# A nanobody against the strands of a DUF3224 protein

A tyrosine lies among the methionines, isoleucines and leucines of one strand-rich face of a bacterial DUF3224 domain-containing protein, offering both a ring to pack against and a hydroxyl to hydrogen bond with. That face was the target of a 124-residue nanobody.

Target sequence: MKNILWAAALFIGSEAMAAEFVAQGSFTVKMAPEAEAKGEGLTQGRIAVTKDFSGSLVGKGSGTMLSGITPEQGSAAYVLIERVEGTLDGRAGSFALAHLGLMDKGAPDLRVAIVPGSGTGDLAGIRGAMTLDVGGGRHDYILRYSLEAN

Starting nanobody: QVQLQESGGGLVQAGGSLKLSCTASGLTLSTYSAGWFRQIARKKREFVASISRSDGSTNYLDSVKGRFIISRDDAKNTLYLQMNSLKPEDTAVYYCAATPLSTFPWPFGELYYWGQGTQVTVSS

Predicted structure:
């Protein structure tokens, strides 16, 4: 569902823009290693991940992580697809997140995005991205999202 | 369910020593790679020291090598950090962390169990 904002002085090439929302909170995590395979140049892992979200998003996440660890210090990767079911800012439903994390020479590059088309229930049409701050004894998130009309 | 609880922080004079402890419950720490991070005020968290689950090898931040010693007591399910020759720049909140992965540090912190942190303050 779009929130239409009209400001003629601020109009840039469009008569309407979808509203953008900011949700934040924290999560807890459980990890269950399922498999590890050592190969030349890469150790691959498969880890089941479950999360409990609190704050603006209240719900449960579950997914499978694939990791890749190289012999080079500071070089690694992971991907994760997880489904989140619960309530976001009072809207009940589900959606999926996709993670791609890469580390090169110790420098992490992490993207977490809502899988387009994954929204259900009152979250149908959700689009967005998540930022994670996972140090300091907490797992904090900021989810920036919109709800597109279908 | 899984908890990591740090202790042993406090105020110490430069040149002094502290020993940090991290007791785990809800997991068997020896089957995890485990280590320490620290957060200096208004700076990003940085890796300090680790023990790998795969072969027990240790790794250290360059600036603490020779001064800090990481160790583990499997019977007590406890990780330690002996910090010697402390400097004012070691002042930080120290966090215990554990991951099921065979490498530490792992840069994407969502696969860490984290402790709540313990303050270390080194006065000149």
């Amino acid at each position: 569902m779009k929130n239409i904002l009209w400001a003629a002085a601020l109009f840039i090439g469009s008569e309407a823009m979808a509203a953008e929302f900011v949700a934040q909170g924290s999560f807890t995590v459980k990890m269950a290693p399922e498999a590890e395979a050592k190969g030349e140049g890469l150790t691959q892992g498969r880890i089941a991940v479950t999360k409990d979200f609190s704050g603006s998003l209240v719900g449960k996440g579950s997914g499978t992580m694939l990791s890749g660890i190289t012999p080079e210090q500071g070089s690694a990767a992971y991907v994760l697809i997880e489904r989140v079911e619960g309530t976001l800012d009072g809207r009940a439903g589900s959606f999926a997140l996709a993670h791609l994390g890469l580390m090169d020479k110790g420098a992490p590059d992490l993207r977490v995005a809502i899988v387009p088309g994954s929204g259900t229930g009152d979250l149908a049409g959700i689009r967005g991205a998540m930022t994670l701050d996972v140090g300091g004894g907490r797992h904090d998130y900021i989810l920036r999202y919109s709800l597109e009309a279908n | 369910q899984v908890q990591l609880q740090e202790s042993g922080g406090g105020l110490v004079q430069a040149g002094g020593s502290l020993k940090l402890s991290c007791t785990a419950s809800g997991l068997t720490l020896s089957t995890y790679s485990a280590g320490w991070f620290r957060q200096i005020a208004r700076k990003k968290r940085e890796f300090v020291a680790s023990i790998s689950r795969s072969d027990g090898s240790t790794n250290y931040l360059d600036s603490v090598k020779g001064r800090f010693i990481i160790s583990r007591d499997d019977a007590k399910n406890t990780l330690y950090l002996q910090m010697n020759s402390l400097k004012p720049e070691d002042t930080a909140v120290y966090y215990c962390a554990a991951t099921p992965l065979s490498t530490f540090p792992w840069p994407f912190g969502e696969l860490y169990y984290w402790g709540q942190g313990t303050q270390v303050t080194v006065s000149s």

All structures and binding outcomes here came from computation, and none was measured. Numbering runs sequentially along each chain, without an antibody scheme.

The tyrosine is the target's Tyr78. At the start, the nanobody's third binding loop, CDR3, surrounded it with Trp106, Phe108 and Glu110, while Arg53 in CDR2 formed a salt bridge with the target's Glu36. A script chose the changes, applying each to the baseline, the best design up to that point.

## Around the target's Met31

For binding to the target, p.Ser102Thr + p.Leu111Trp was predicted to be harmful. In CDR3, Ser102 had grazed the target's Glu36, Thr43 and Ile69, and Leu111 had rested on its Met31 and Met65. The variant had no reliable pose. Tryptophan may have been too bulky between the methionines, though threonine could also have contributed.

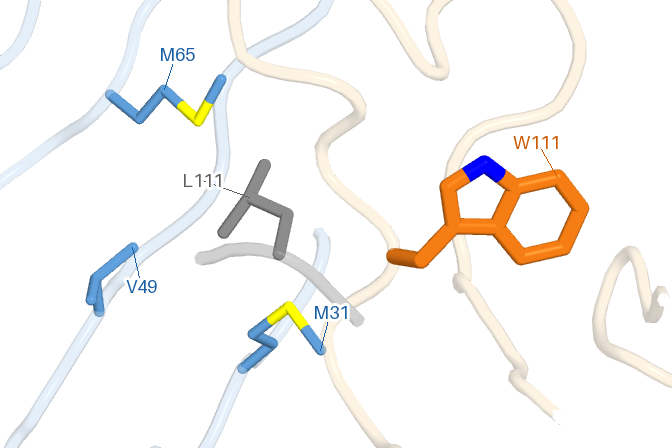
The p.Leu111Trp change laid onto the earlier pose near target Met31, Val49 and Met65, with the old side chain gray, the new one orange and the target blue. Throughout, dashed lines are the polar contacts of just the one model drawn; the description keeps to bonds found in a majority of the models.

The p.Tyr112Ile change was likely a wash for predicted binding. This CDR3 tyrosine had only skimmed the target's Val29, Met31 and His139, and isoleucine still skimmed the last two. The nanobody's Tyr32 gained a hydrogen bond to the target's Met31 backbone, but the baseline stayed.

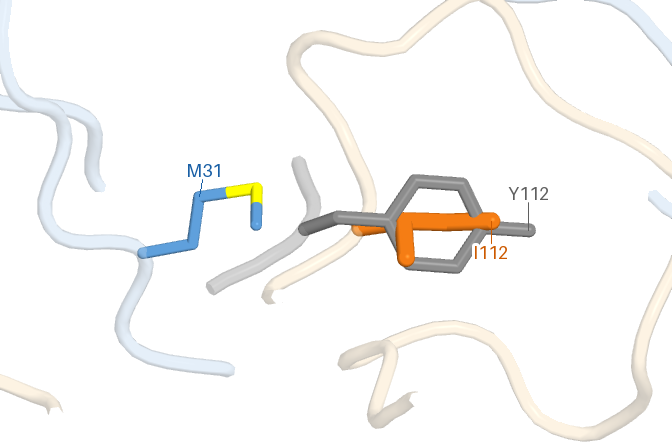
The p.Tyr112Ile change beside target Met31.

Regarding the target, the p.Ala98Trp + p.Pro100Trp variant was a worse predicted binder than the baseline. At the start of CDR3, Ala98 had made no lasting contact, while Pro100 had lain against the target's Met31 and Pro33. With both replaced, the pose became uncertain, perhaps from crowding or from losing proline's restraint on the loop.

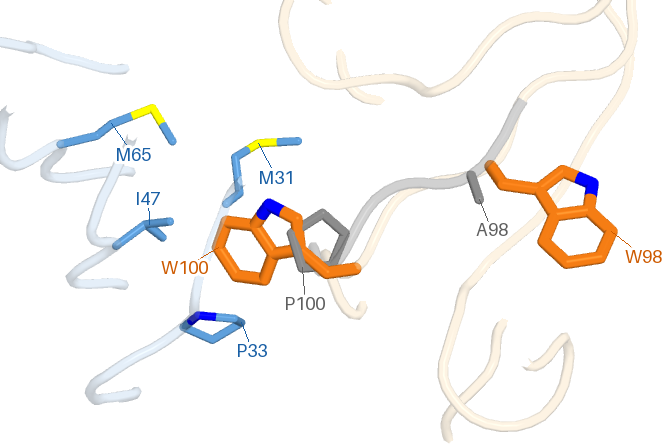
The p.Ala98Trp + p.Pro100Trp changes near target Met31, Pro33, Ile47 and Met65.

For modelled binding, p.Thr31Ser was inconsequential. Neither threonine nor serine at this CDR1 position held a steady contact, so removing a methyl group presumably cost little. The change was not kept.

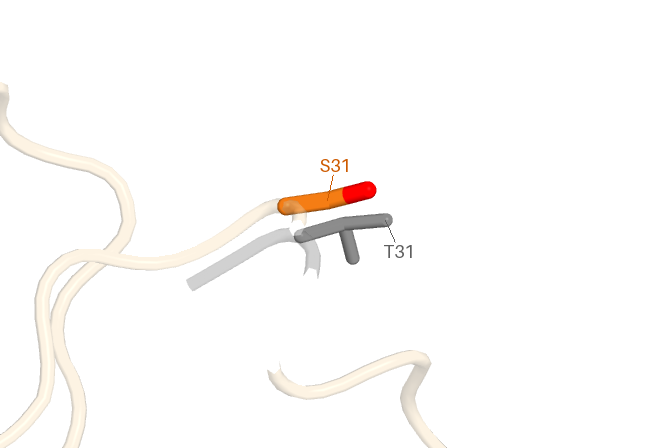
The p.Thr31Ser change, with no target residue near enough to draw.

## The middle of CDR3

The p.Leu101Val + p.Tyr112Ile pair was a predicted improvement, and it became the baseline. Leu101 had pressed on the target's Ile47, whereas valine lightly touched Ile47, Met65, Ser67 and Ile69. Ile112 again sat at the margin. The nanobody's Tyr32 engaged the target's Met31 backbone and Pro33, and its Glu110 reached target Leu132. Since p.Tyr112Ile alone had been neutral, valine probably made the difference, perhaps by letting the loop settle closer.

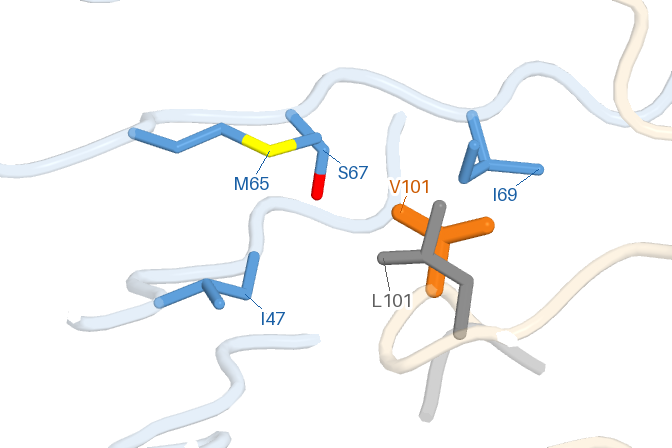
The p.Leu101Val change among target Ile47, Met65, Ser67 and Ile69.

The p.Ser102Met variant was expected to bind the target worse than the baseline. Serine had sat at the edge of the target's Glu36, Thr43 and Ile69, and methionine left no dependable pose. A long side chain may not have fitted there.

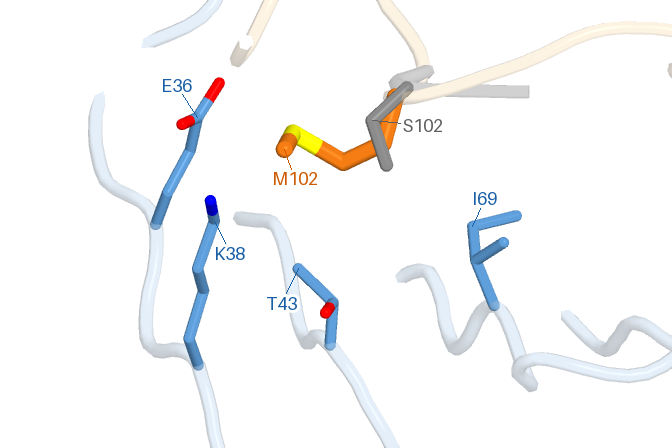
The p.Ser102Met change near target Glu36, Lys38, Thr43 and Ile69.

For binding to the target, p.Trp106Asp was computed to be beneficial, and it was carried forward. Tryptophan had covered the target's Met65, Ile69, Ala76 and Tyr78, while aspartate lay against its loop residues Gly74 and Gly106. The nanobody's Val101 now packed against target Met65 and Tyr78, although its Pro107 loosened from target Met103. Removing the large ring apparently made room for valine, and a small polar group may have suited the exposed loops.

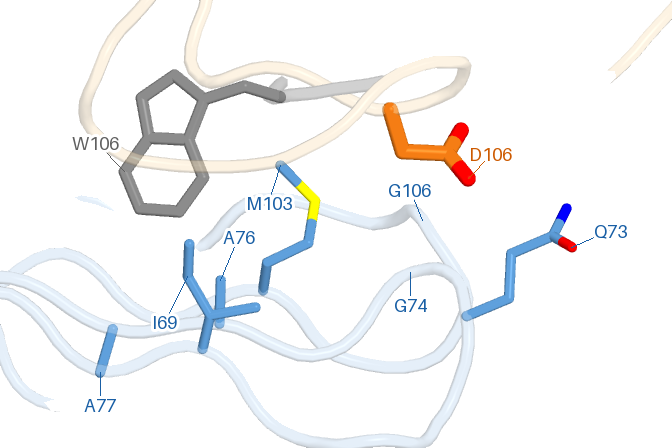
The p.Trp106Asp change near target Ile69, Gly74, Ala76 and Gly106.

The p.Val101Tyr + p.Asp106Asn pair was a large predicted setback. Valine had been seated on the target's Met65 and Tyr78, and aspartate on its two loop glycines, but the variant could not be placed with confidence. Tyrosine may have overfilled valine's space, though the lost charge could also have mattered.

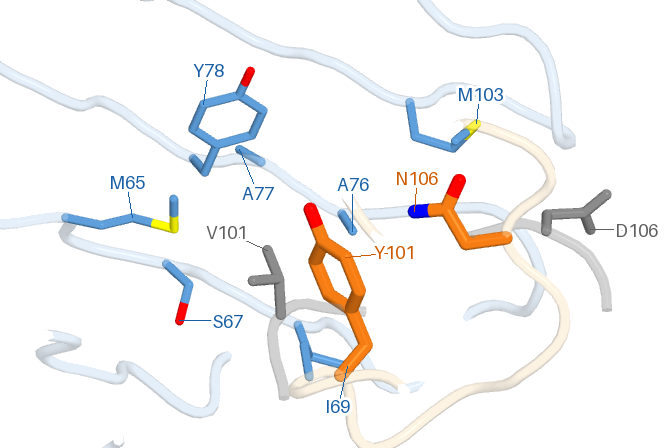
The p.Val101Tyr + p.Asp106Asn changes laid onto the earlier pose near target Met65, Ile69, Tyr78 and Met103.

## Beside the target's Tyr78 and Met103

Regarding the target, the p.Thr31Ser + p.Pro107Ser variant was a better modelled binder than the baseline, and replaced it. Ser31 now brushed the target's Pro33, and Ser107, like proline, only brushed its Met103. The pose shifted: the nanobody's Val101 moved from target Met65 and Tyr78 to Ile69, its Gln1 and Arg53 met target Thr28 and Pro33, and its Pro105 left target Gln73. Releasing proline's constraint may have helped, but that change was never tried alone.

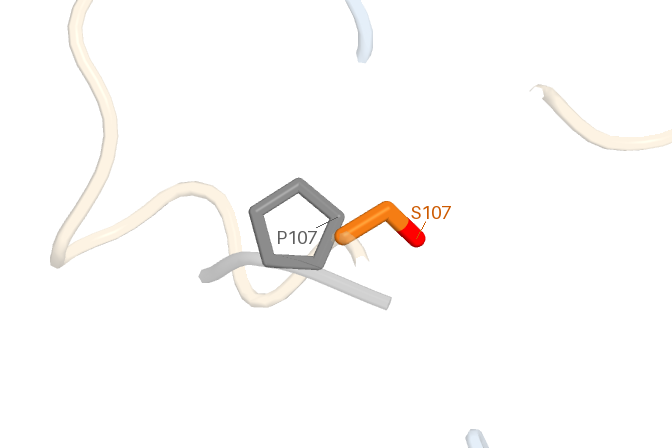
The p.Pro107Ser change, with no target residue within drawing distance.

For predicted binding, p.Ser54Asn + p.Phe108Met made little difference, and the baseline stood. Asn54 in CDR2 grazed the target's Glu36 as serine had. Met108 kept phenylalanine's contacts with target Ala76, Ala77, Tyr78, Gly101, Leu102 and Met103, suggesting that a flexible hydrophobic chain could fill this hollow too. The nanobody's Glu110 lost its packing on target Leu110.

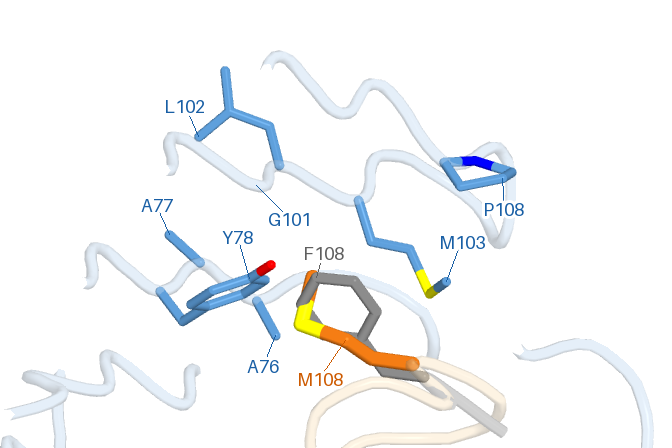
The p.Phe108Met change among target Ala76, Tyr78, Gly101, Leu102 and Met103.

The p.Ser54Thr + p.Phe108Leu pair was likely a setback for modelled binding. Thr54 only skimmed the target's Glu36 and Lys38. Leu108 kept part of the hollow but no longer packed on target Gly101 and Leu102, and the nanobody's Asp106 slipped off target Gly74. Leucine may have lacked the reach, although threonine's share was not separated.

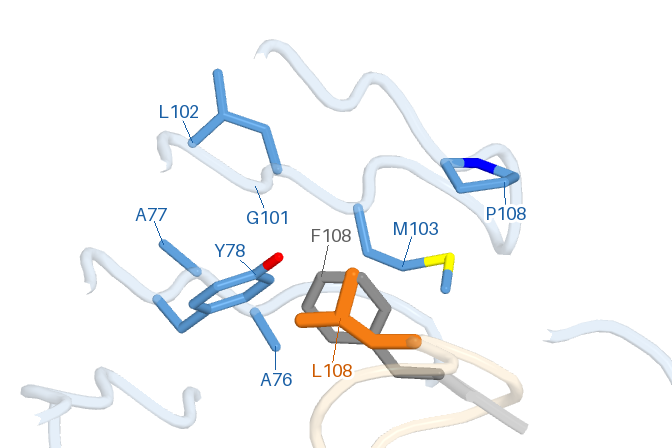
The p.Phe108Leu change near target Ala76, Tyr78, Gly101, Leu102 and Met103.

The p.Val101Leu + p.Asp106Trp variant, which restored two starting residues, was predicted to bind worse than the baseline. Leucine met the target's Ile69 as valine had, while tryptophan lay on target Gln73 instead of Gly74. The nanobody's Ser102 lost its hydrogen bonds to target Glu36, and new ones from its Ser54 and Ser107 evidently did not compensate. This fitted the earlier preference for smaller residues at both positions.

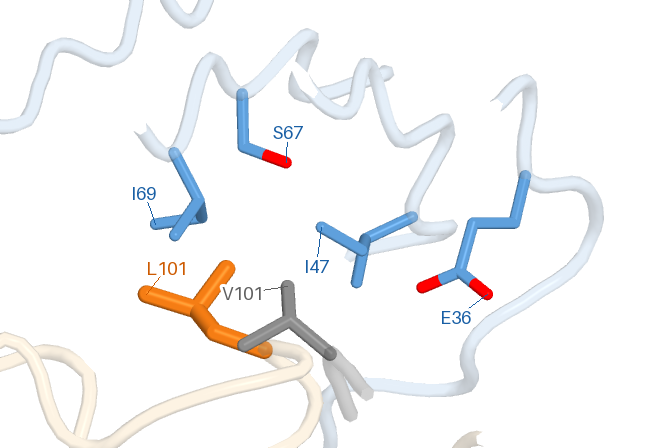
The p.Val101Leu change near target Glu36, Ile47, Ser67 and Ile69.

## CDR1 and its CDR3 neighbours

For binding to the target, p.Tyr32Arg + p.Asp106Tyr was predicted to be very harmful. Tyr32 in CDR1 had hydrogen bonded to the target's Met31 backbone and packed on Met31 and Pro33, while Asp106 had touched target Gly74. No trustworthy pose remained. Either a charge on that hydrophobic patch or renewed bulk at position 106 could have been responsible.

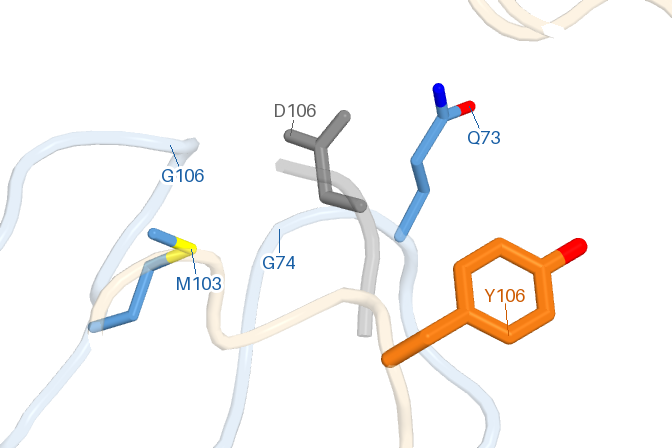
The p.Asp106Tyr change laid onto the earlier pose near target Gln73, Gly74, Met103 and Gly106.

The p.Tyr32Ser + p.Leu111Val pair was a major computed setback. Serine kept none of tyrosine's contacts, and Val111 rested on the target's Met31 where leucine had reached Met65. The pose moved, pulling the nanobody's Val101 off target Ile69, although its Glu110 gained hydrogen bonds to target Tyr78 and His139. Shortening both side chains probably sacrificed too much hydrophobic packing.

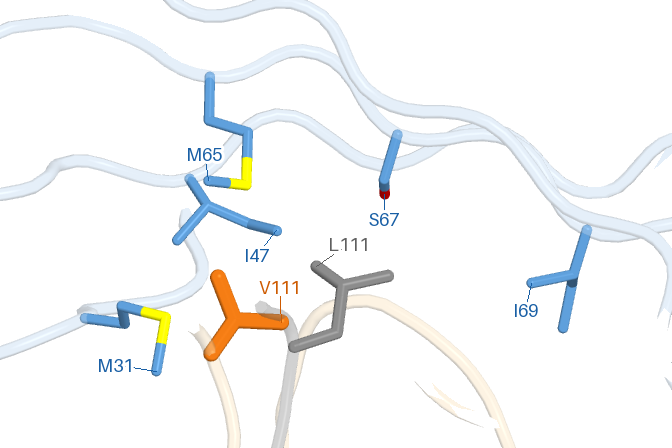
The p.Leu111Val change near target Met31, Ile47 and Met65.

## Along CDR3 from Pro100 to Gly109

Regarding the target, the p.Ser102Gly variant was a better predicted binder, and became the baseline. Serine had hydrogen bonded to the target's Glu36, whereas glycine merely grazed its Ile69. Packing by the nanobody's Gln1, Arg45 and Arg53 also fell away. In exchange, its Val101, Asp106 and Phe108 gained target Ser67, Gly106 and Pro108, respectively. Glycine's small size and backbone freedom may have let CDR3 seat better.

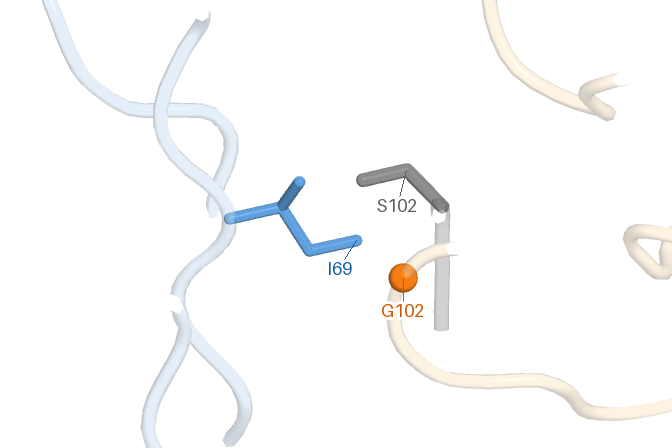
The p.Ser102Gly change beside target Ile69, with the old binder laid onto the new pose.

For modelled binding, p.Phe108Gly + p.Gly109Glu was severely harmful. Phenylalanine had filled the hollow beside the target's Tyr78 and Met103, and Gly109 had passed close to its Val134 and His139. The variant found no convincing pose. Emptying the hollow was a plausible cause, as was forcing in a charged neighbour.

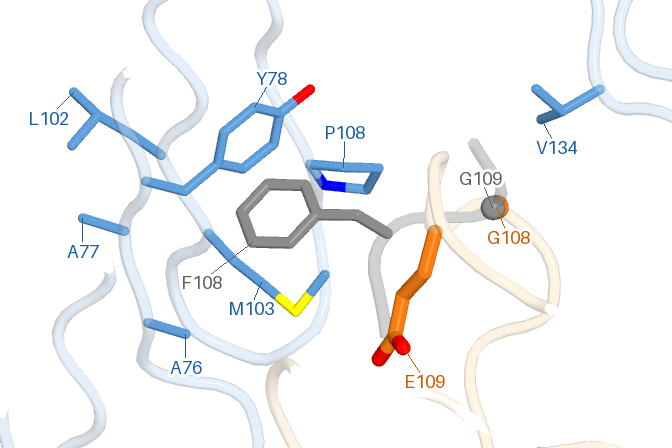
The p.Phe108Gly + p.Gly109Glu changes laid onto the earlier pose near target Tyr78, Met103, Pro108 and Val134.

The p.Ser107Lys change was a predicted setback. Serine had skimmed the target's Met103, and lysine skimmed Met103 and Pro108. The nanobody's Pro100 lost target Ile47, but its Arg45, Val101 and Thr103 gained contacts, so the contacts did not clearly explain the result.

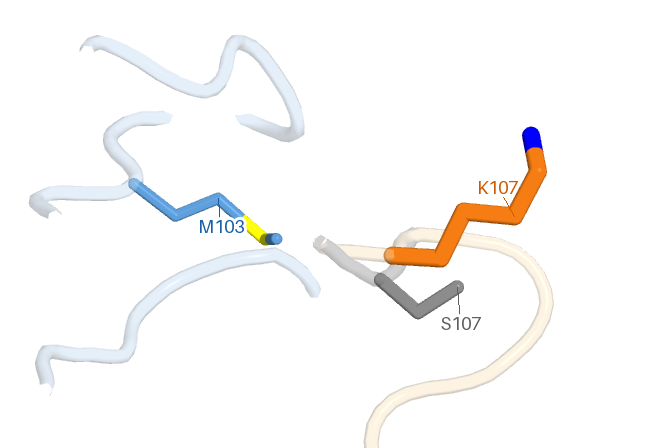
The p.Ser107Lys change beside target Met103.

The p.Pro100Tyr + p.Gly102Glu variant was expected to be a far worse binder than the baseline. Proline had nestled against the target's Met31 and Ile47, with glycine near its Ile69, and the variant had no well-defined pose. Both changes added bulk, and glutamate may also have been repelled by target Glu36.

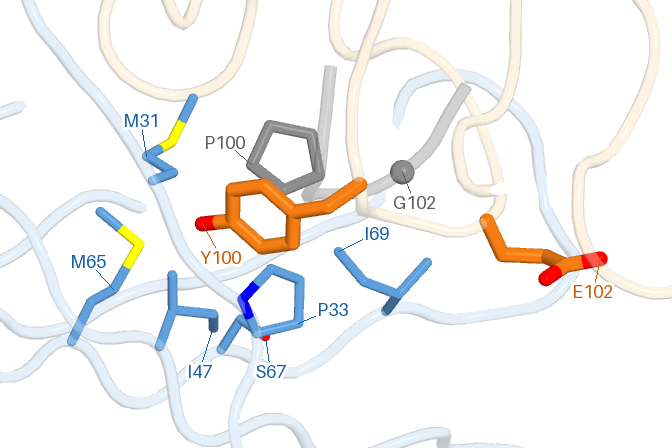
The p.Pro100Tyr + p.Gly102Glu changes near target Met31, Pro33, Ile47 and Ile69.

## What this target wants

The best design overall carried p.Thr31Ser + p.Leu101Val + p.Ser102Gly + p.Trp106Asp + p.Pro107Ser + p.Tyr112Ile. It was predicted to bind far better than the starting nanobody, with a confidently modelled interface.

Final nanobody: QVQLQESGGGLVQAGGSLKLSCTASGLTLSSYSAGWFRQIARKKREFVASISRSDGSTNYLDSVKGRFIISRDDAKNTLYLQMNSLKPEDTAVYYCAATPVGTFPDSFGELIYWGQGTQVTVSS

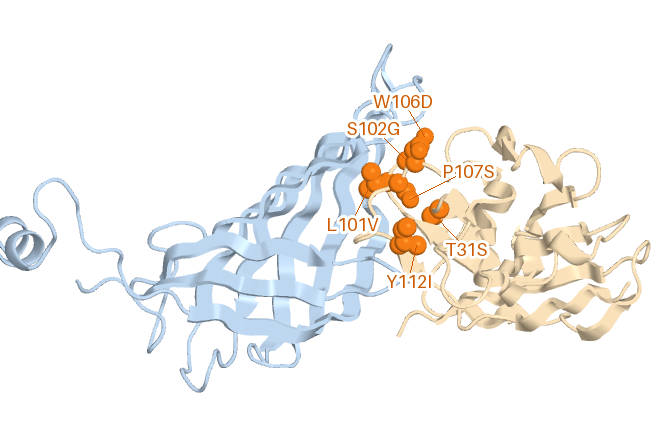
The final complex, with the target pale blue, the nanobody pale orange and side chains that differ from the start as orange spheres.

The predictions favored a long or aromatic hydrophobic residue at nanobody position 108, phenylalanine or possibly methionine, beside the target's Tyr78 and Met103. They also favored keeping the nanobody's Tyr32, Pro100 and Leu111 around target Met31, though these were only ever changed in pairs. The nanobody's Tyr113 hydrogen bonded to that methionine's backbone, its Glu110 to target Tyr78, and its Arg53 paired with target Glu36, but none of the three was varied.

Between those anchors, the models preferred small nanobody residues: valine at 101, glycine at 102, aspartate at 106 and, less certainly, serine at 107. Predicted binding fell in designs that added bulk at positions 100 to 102, returned an aromatic ring to 106, placed lysine at 107, or stripped away the hydrophobic side chains at 32 or 108.